A methionine on a helix of the target, 3-hydroxymyristoyl-(acyl carrier protein) dehydratase, marks the site: CDR1 and CDR2 of the starting nanobody converge on its flexible, nonpolar side chain.

Target: MHIKDTLPHRYPFLMIDKVTNVKQGESVTGYKLITNNEWFINDSQKHMPHMLIVEALAQLSAFVHISDSDGLGFLSSLDGVTFHEKAYPGDKLNLHYELTRNRRGFVLGKGTATVNNQPIVTIEKLLIYQTE

Starting nanobody: EVQLVESGGGLVQPGGSLRLSCAASGFPFSFTFMSWVRQAPGKGLEWVATISDKGDIKDYVDSVKGRFTISRDNAKKSLYLQMNSLRAEDTAVYYCARFDIDKKKKGYRGQGTLVTVSS

Modelled complex:
């Protein structure tokens, strides 16, 4: 399989390089190291798209519970989304998610992404639907 | 099963416009973020634009901002890309994509629709 003919093999779980801290049922922290080799970085796109950062926060939310479930999560809705600064190759994108409600397969929380304590993306309400 | 069928491509002169369409089925389209990606001949895939499930949040690759508009019609399960002020570097096969792309290529895009921008 040719790399140039396909998207990254590890999607959907890899807009995140590492999960660093889990407070089960409460919050989770992780990061992505943005490189020049990302499929979304090229001569016409010099920063990580803000919507892919939203996707990273959604992926991070799945780790707030250490679960036996193999179910897929889908980003269901967003509210209070702000695109602040941009994140570039060479940046460490810090990701934080706080759970506010988990009921009937719907996971609601807040997300933040920062670089050197500068806000990149903030989300007041991030809703994930998880299949069983 | 997921199916995504793109249409609306063609040959256009620089400065021209095209509107791409994508018919979607086999998944809960109204609850899913959707994207356009493109592949120029001999190059890898490039992200073009993403739209939220409600259509209220949109993001674009820097090179197309102000020229391209992503939109959706959830009742018709359809995704659109309005492309204005086209340039030669926009020449590519355009795919609509669900961004939870799995390891198998067929699971996240259709055959694509070719856009050729040539003077």
């Amino acid at each position: 399989m040719h790399i140039k003919d396909t998207l990254p093999h590890r999607y959907p779980f890899l807009m995140i390089d590492k999960v660093t801290n889990v407070k089960q049922g409460e919050s989770v922290t992780g990061y992505k190291l943005i490189t020049n080799n990302e499929w979304f970085i090229n001569d016409s796109q010099k920063h990580m798209p803000h919507m892919l950062i939203v996707e990273a926060l959604a992926q991070l939310s799945a780790f707030v519970h250490i679960s036996d479930s193999d179910g897929l999560g889908f980003l269901s809705s967003l509210d209070g989304v702000t695109f602040h600064e941009k994140a570039y190759p060479g940046d460490k994108l810090n990701l934080h998610y706080e759970l506010t409600r988990n009921r009937r397969g719907f996971v609601l929380g807040k997300g933040t992404a920062t670089v050197n304590n500068q806000p990149i993306v903030t989300i007041e309400k991030l809703l994930i639907y998880q299949t069983e | 099963e997921v199916q995504l069928v793109e249409s609306g491509g063609g040959l256009v002169q620089p400065g021209g416009s095209l509107r791409l369409s994508c018919a979607a089925s086999g998944f809960p389209f109204s609850f899913t973020f959707m994207s356009w990606v493109r592949q120029a001949p001999g190059k890898g895939l490039e992200w073009v634009a993403t739209i939220s499930d409600k259509g209220d949040i949109k993001d674009y690759v820097d090179s197309v901002k102000g020229r391209f508009t992503i939109s959706r019609d959830n009742a018709k399960k359809s995704l659109y890309l309005q492309m204005n002020s086209l340039r030669a570097e926009d020449t590519a096969v355009y795919y609509c994509a669900r961004f939870d792309i799995d390891k198998k290529k067929k699971g996240y895009r259709g055959q694509g629709t070719l856009v050729t921008v040539s003077s």

All structures and outcomes here are computed, and none has been confirmed by experiment. Numbering runs sequentially along each chain and follows no antibody convention. Every mutation is made in the binder, on the best design so far, called the baseline.

Trial 1 makes K105->R in CDR3, where the lysine has no stable contact with the target. Predicted binding is essentially unchanged, and the lysine stays. The arginine finds no lasting partner either, although binder I101 now rests against target F74.

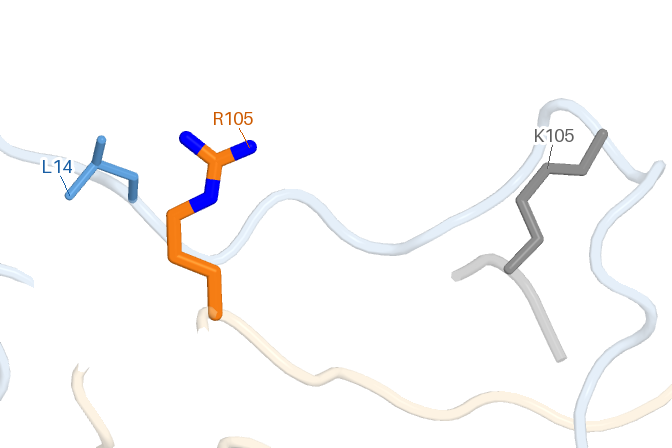
K105->R near target L14, with the old side chain gray, the new one orange and target residues blue. In every panel, a dashed line is a polar contact in that particular model; only those that persist from model to model count as bonds in the text.

Trial 2, D102->G, removes a CDR3 side chain that also lacks a regular partner. Predicted affinity is higher, and the glycine enters the baseline. It only grazes target G71, so the gain may come from shedding a charge or letting the loop bend more freely.

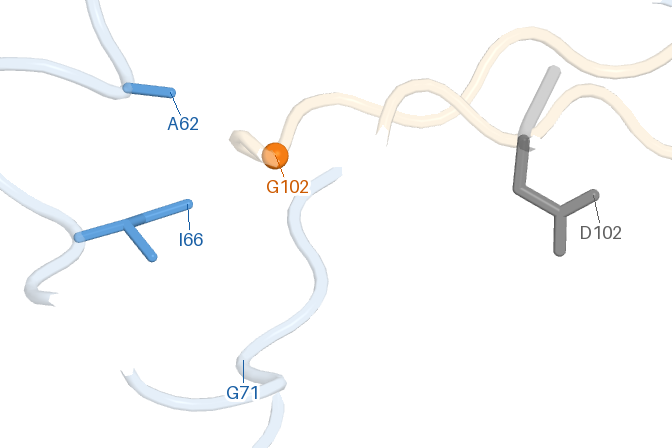
D102->G with target A62, I66 and G71.

Trial 3 tests G107->E at a CDR3 glycine with no persistent target contact. The calculation has no real preference, so the baseline stands. The glutamate does not engage the target either, which may explain the indifference.

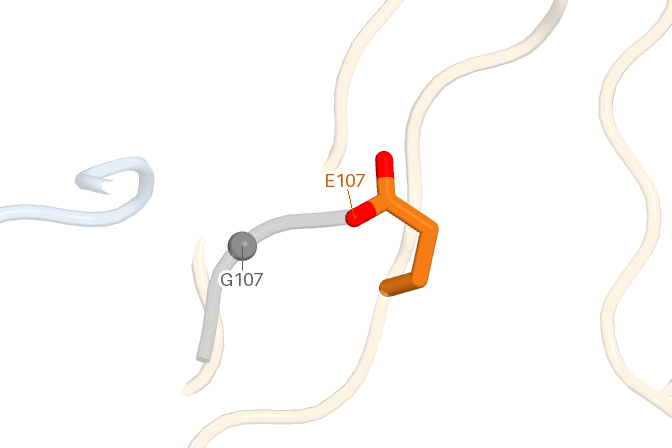
G107->E, with no target residue near enough to draw.

Trial 4, P28->F, replaces a CDR1 proline lying against target F74 and Y129. The variant is predicted to bind more weakly and is dropped. Phenylalanine keeps Y129 but loses F74, suggesting that the compact proline fits this aromatic patch better.

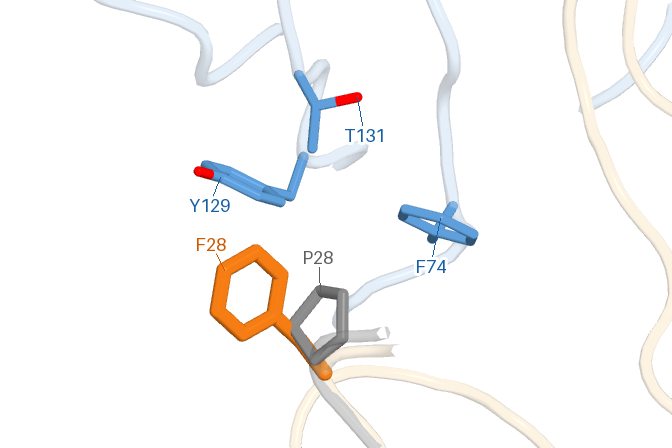
P28->F beside target F74, Y129 and T131.

Trial 5 returns to the unengaged CDR3 glycine with G107->M. Predicted binding is improved, and the mutation is kept. The methionine lies on target F13 and forms a backbone-to-backbone hydrogen bond with target Y11. The pose shifts too: binder D100 bonds to the backbone of target G73, and binder K105 meets target Q59. A flexible nonpolar side chain probably anchors the loop on F13 as glycine and glutamate cannot.

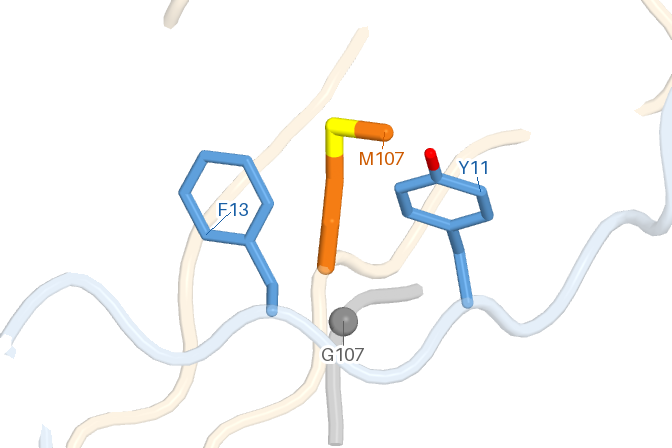
G107->M with target Y11 and F13.

Trial 6 makes F27->M in CDR1, where the ring touches target F74. The calculation disfavors it, and phenylalanine stays. Methionine holds no lasting contact, and binder F99 parts from target L52. Loss of the ring-to-ring packing is a plausible cause.

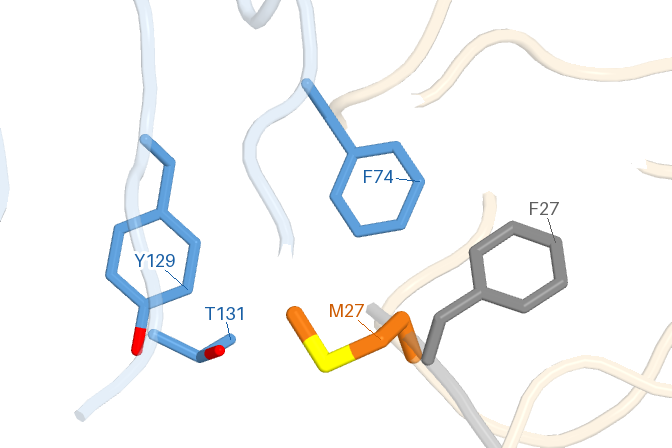
F27->M near target F74, Y129 and T131.

Trial 7, F33->L, alters a CDR1 residue that contacts target M51 and the strand from L75 to L78, with a backbone hydrogen bond to L75. This is predicted to strengthen binding and becomes the baseline. Leucine sits among target M51, E55 and L75. Binder K54 gains a bond to the backbone of target L78, binder W47 reaches target Q45, and binder F31 trades a hydrogen bond to target S76 for packing. Although binder P28 and T32 lose contacts, the smaller side chain seems to let the surfaces settle together better.

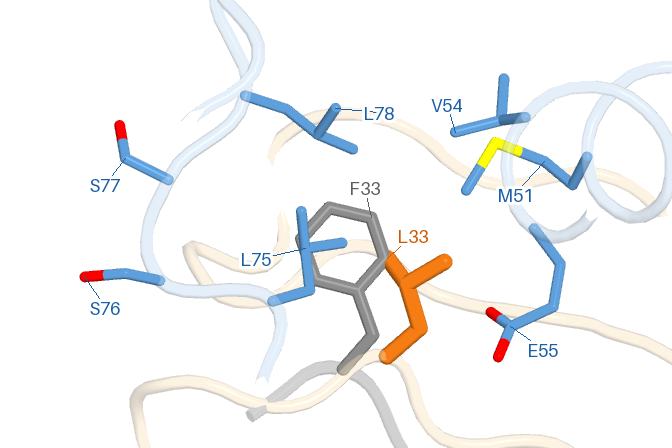
F33->L among target M51, E55, L75 and L78.

Trial 8 tries T50->L in CDR2, where the threonine leans on target M51. Predicted affinity is far lower, and the mutation is discarded. No reliable pose emerges, so there are no contacts to interpret; leucine may simply be too large here.

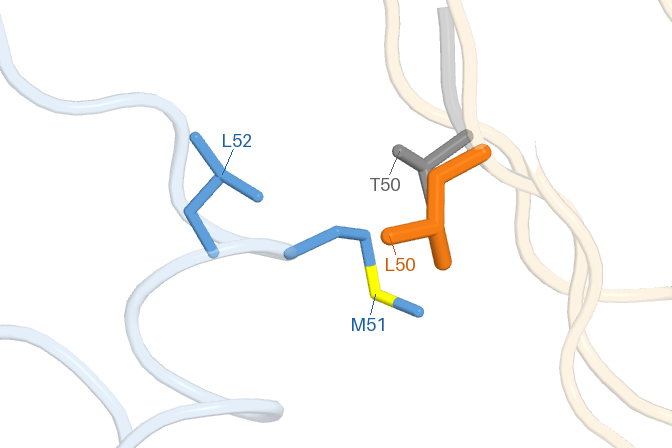
T50->L with target M51 and L52.

Trial 9, K103->Y, changes a CDR3 lysine that lies along target F63 and hydrogen-bonds to the backbone of target S67. Predicted binding is reduced, leaving the baseline in place. Tyrosine retains F63 without the hydrogen bond, and binder K104 leaves target D70. Lysine's mix of nonpolar stem and charged tip appears to suit this spot.

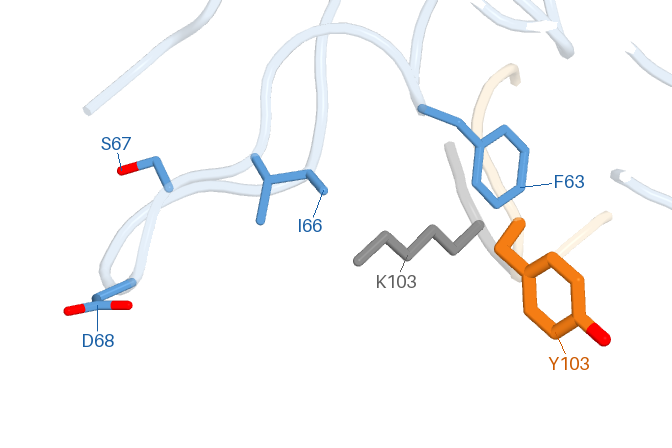
K103->Y beside target F63, I66, S67 and D68.

Trial 10 makes S52->Y at a CDR2 serine that just brushes target M51 and L78. The calculation strongly disfavors it, so serine remains. Tyrosine packs against both residues and some contacts appear elsewhere, but binder L33, W47 and K54 lose target E55, Q45 and L78, respectively. The ring likely wedges apart the fit reached in trial 7.

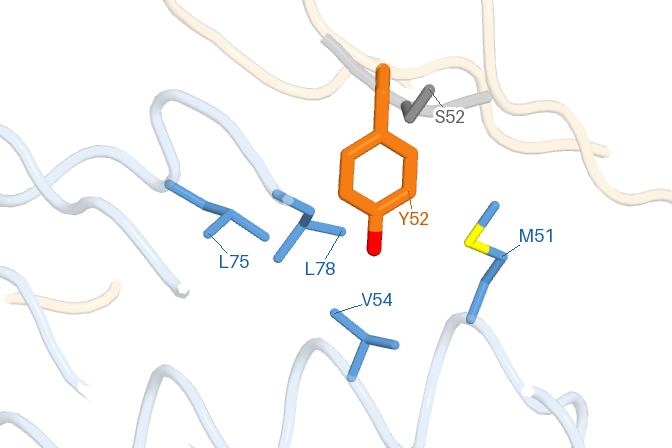
S52->Y with target M51, V54, L75 and L78.

Trial 11, L33->Y, replaces the leucine nestled among target M51, E55 and L75. The variant is predicted to bind much more weakly and is set aside. Tyrosine keeps L75 and hydrogen-bonds to E55, but both it and binder I57 lose M51, and binder K54 loses its bond to target L78. With phenylalanine also ranking below leucine, the space looks too tight for a ring.

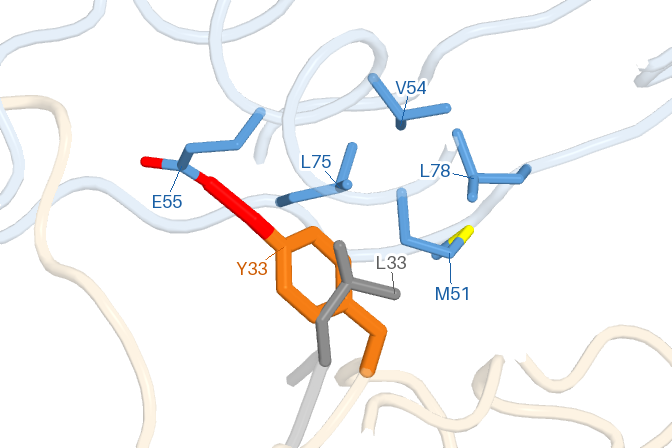
L33->Y among target M51, E55 and L75.

Trial 12 tests F31->V in CDR1, where the ring rests on target S76. Predicted affinity is lower, and the baseline holds. Valine still touches S76, and binder I101 even gains a backbone bond with target G73, so the contacts leave the decline unexplained.

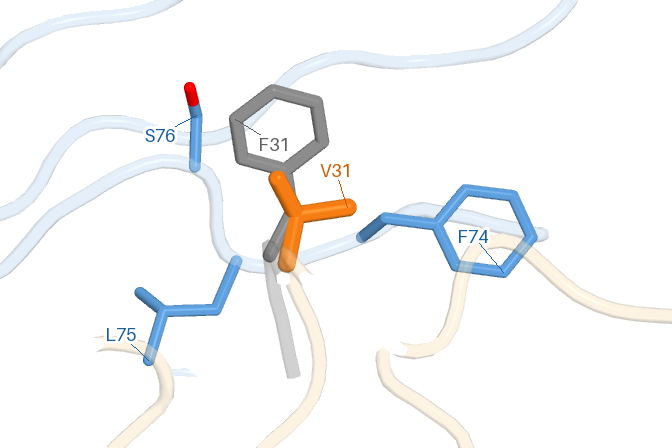
F31->V beside target F74, L75 and S76.

Trial 13, F99->H, swaps a CDR3 ring surrounded by target F13, M15, W39 and E55. It is predicted to weaken binding and is not kept. Histidine holds F13 and hydrogen-bonds to E55 but gives up M15 and W39, while binder K103 and K104 also lose contacts. The polar bond apparently cannot repay the lost hydrophobic packing.

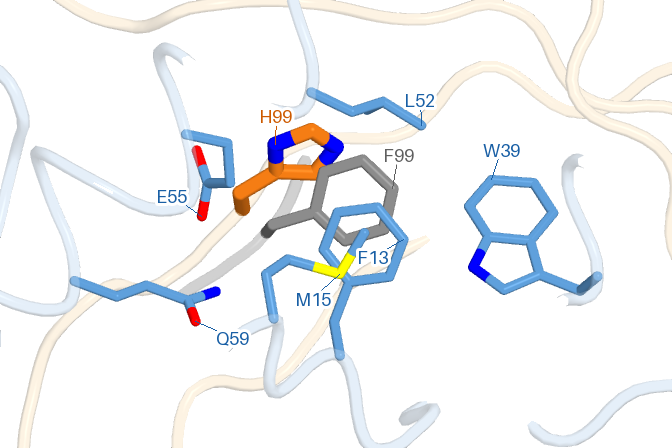
F99->H with target F13, M15, W39 and E55.

Trial 14 makes I101->Y in CDR3, where isoleucine contacts target A58, Q59, G73, F74 and I128. Predicted binding is reduced, so isoleucine stays. Tyrosine keeps those neighbors, adds target L75 and bonds to target E55 and G73. However, binder framework residues L45, W47 and V61 lose target W39, Q45 and S44, respectively. Making room for the ring may tilt the framework away.

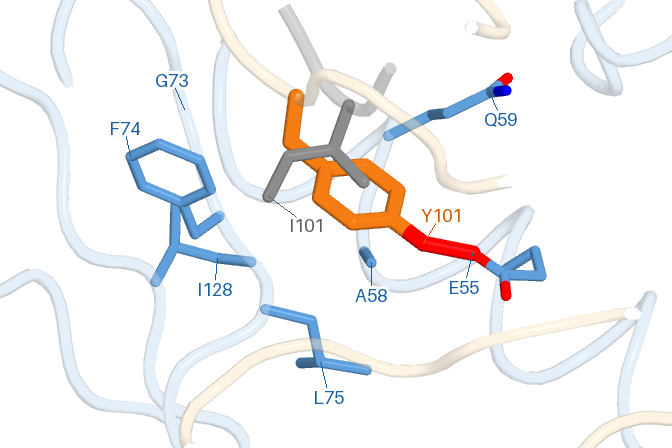
I101->Y among target E55, A58, Q59, G73, F74 and I128.

Trial 15, K105->G, removes a CDR3 side chain that by now touches target L14, Q59 and F63. This variant is predicted to bind more tightly and becomes the baseline. The glycine backbone hydrogen-bonds to that of target F13, and binder I101 pairs likewise with target G73, though binder K103 loses its bond to target S67. Glycine may permit a closer main-chain approach than the long lysine or arginine does.

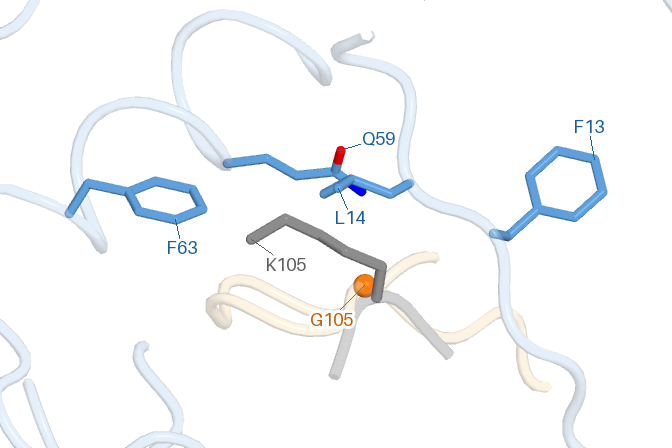
K105->G with target F13, L14, Q59 and F63.

Trial 16 tries D59->A in CDR2, where aspartate hydrogen-bonds to the backbone of target H50 and M51 and touches target M51 and F83. Predicted binding is sharply reduced, and aspartate is retained. Alanine keeps only the packing on M51, and the CDR1 contacts rearrange. The carboxylate probably caps exposed amides at the start of the target helix, which a methyl group cannot do.

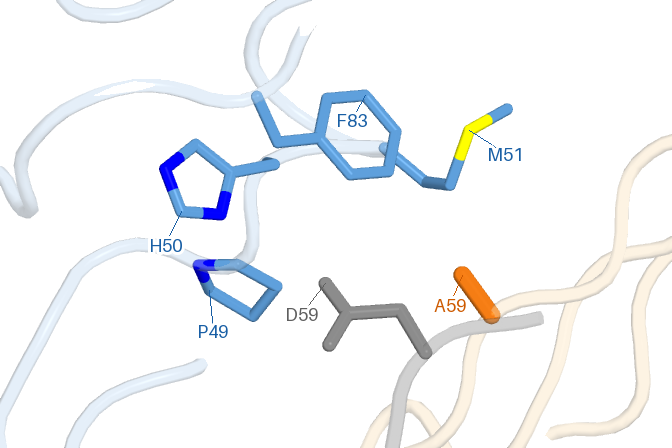
D59->A beside target P49, H50, M51 and F83.

Trial 17, M107->Y, replaces the methionine that lies on target F13 and pairs with the backbone of target Y11. The calculation disfavors the change, and methionine stays. Tyrosine still reaches F13, but the backbone bond disappears, and binder S63 leaves target S44. The rigid ring may hold the main chain out of bonding range.

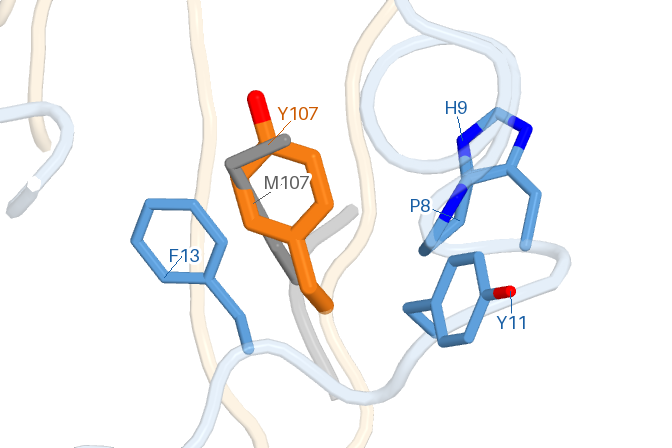
M107->Y near target P8, H9, Y11 and F13.

The best design overall is that of trial 15, carrying F33->L, D102->G, K105->G and G107->M. Its predicted affinity is far higher than that of the starting nanobody, and its interface is modelled with confidence.

Final design: EVQLVESGGGLVQPGGSLRLSCAASGFPFSFTLMSWVRQAPGKGLEWVATISDKGDIKDYVDSVKGRFTISRDNAKKSLYLQMNSLRAEDTAVYYCARFDIGKKGKMYRGQGTLVTVSS

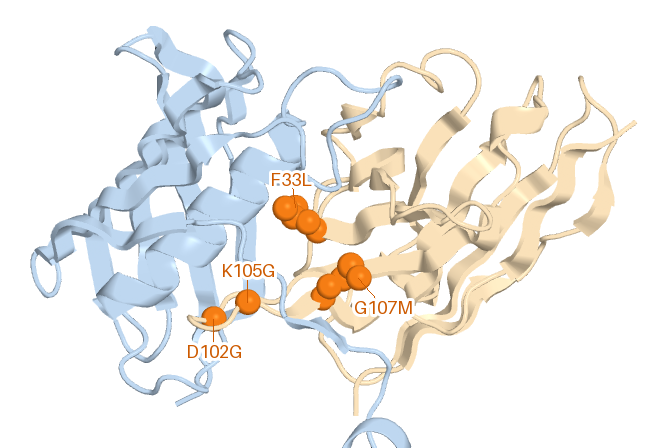
The whole final complex, with the target pale blue, the binder pale orange and the side chains that differ from the start as orange spheres.

The predictions favor a binder that surrounds target M51 with modestly sized side chains: leucine at 33, threonine at 50 and serine at 52, with aspartate at 59 bonding to the helix backbone. All the largest predicted losses come from this cluster. Elsewhere in CDR1, phenylalanine at 27 and 31 and proline at 28 are preferred to the replacements tried.

In CDR3, the calculation favors phenylalanine at 99 against target F13, M15 and W39, isoleucine at 101 between helix and strand, and lysine at 103 along target F63. It also prefers glycine at 102 and 105 and methionine at 107, the latter pair bonding through their backbones to target F13 and Y11. The changes to avoid are added bulk at binder positions 33, 50, 52, 101 and 107, a polar ring at 99, and removal of the carboxylate at 59. On this target, an extra local contact is a poor trade when the rest of the interface has to loosen to admit it.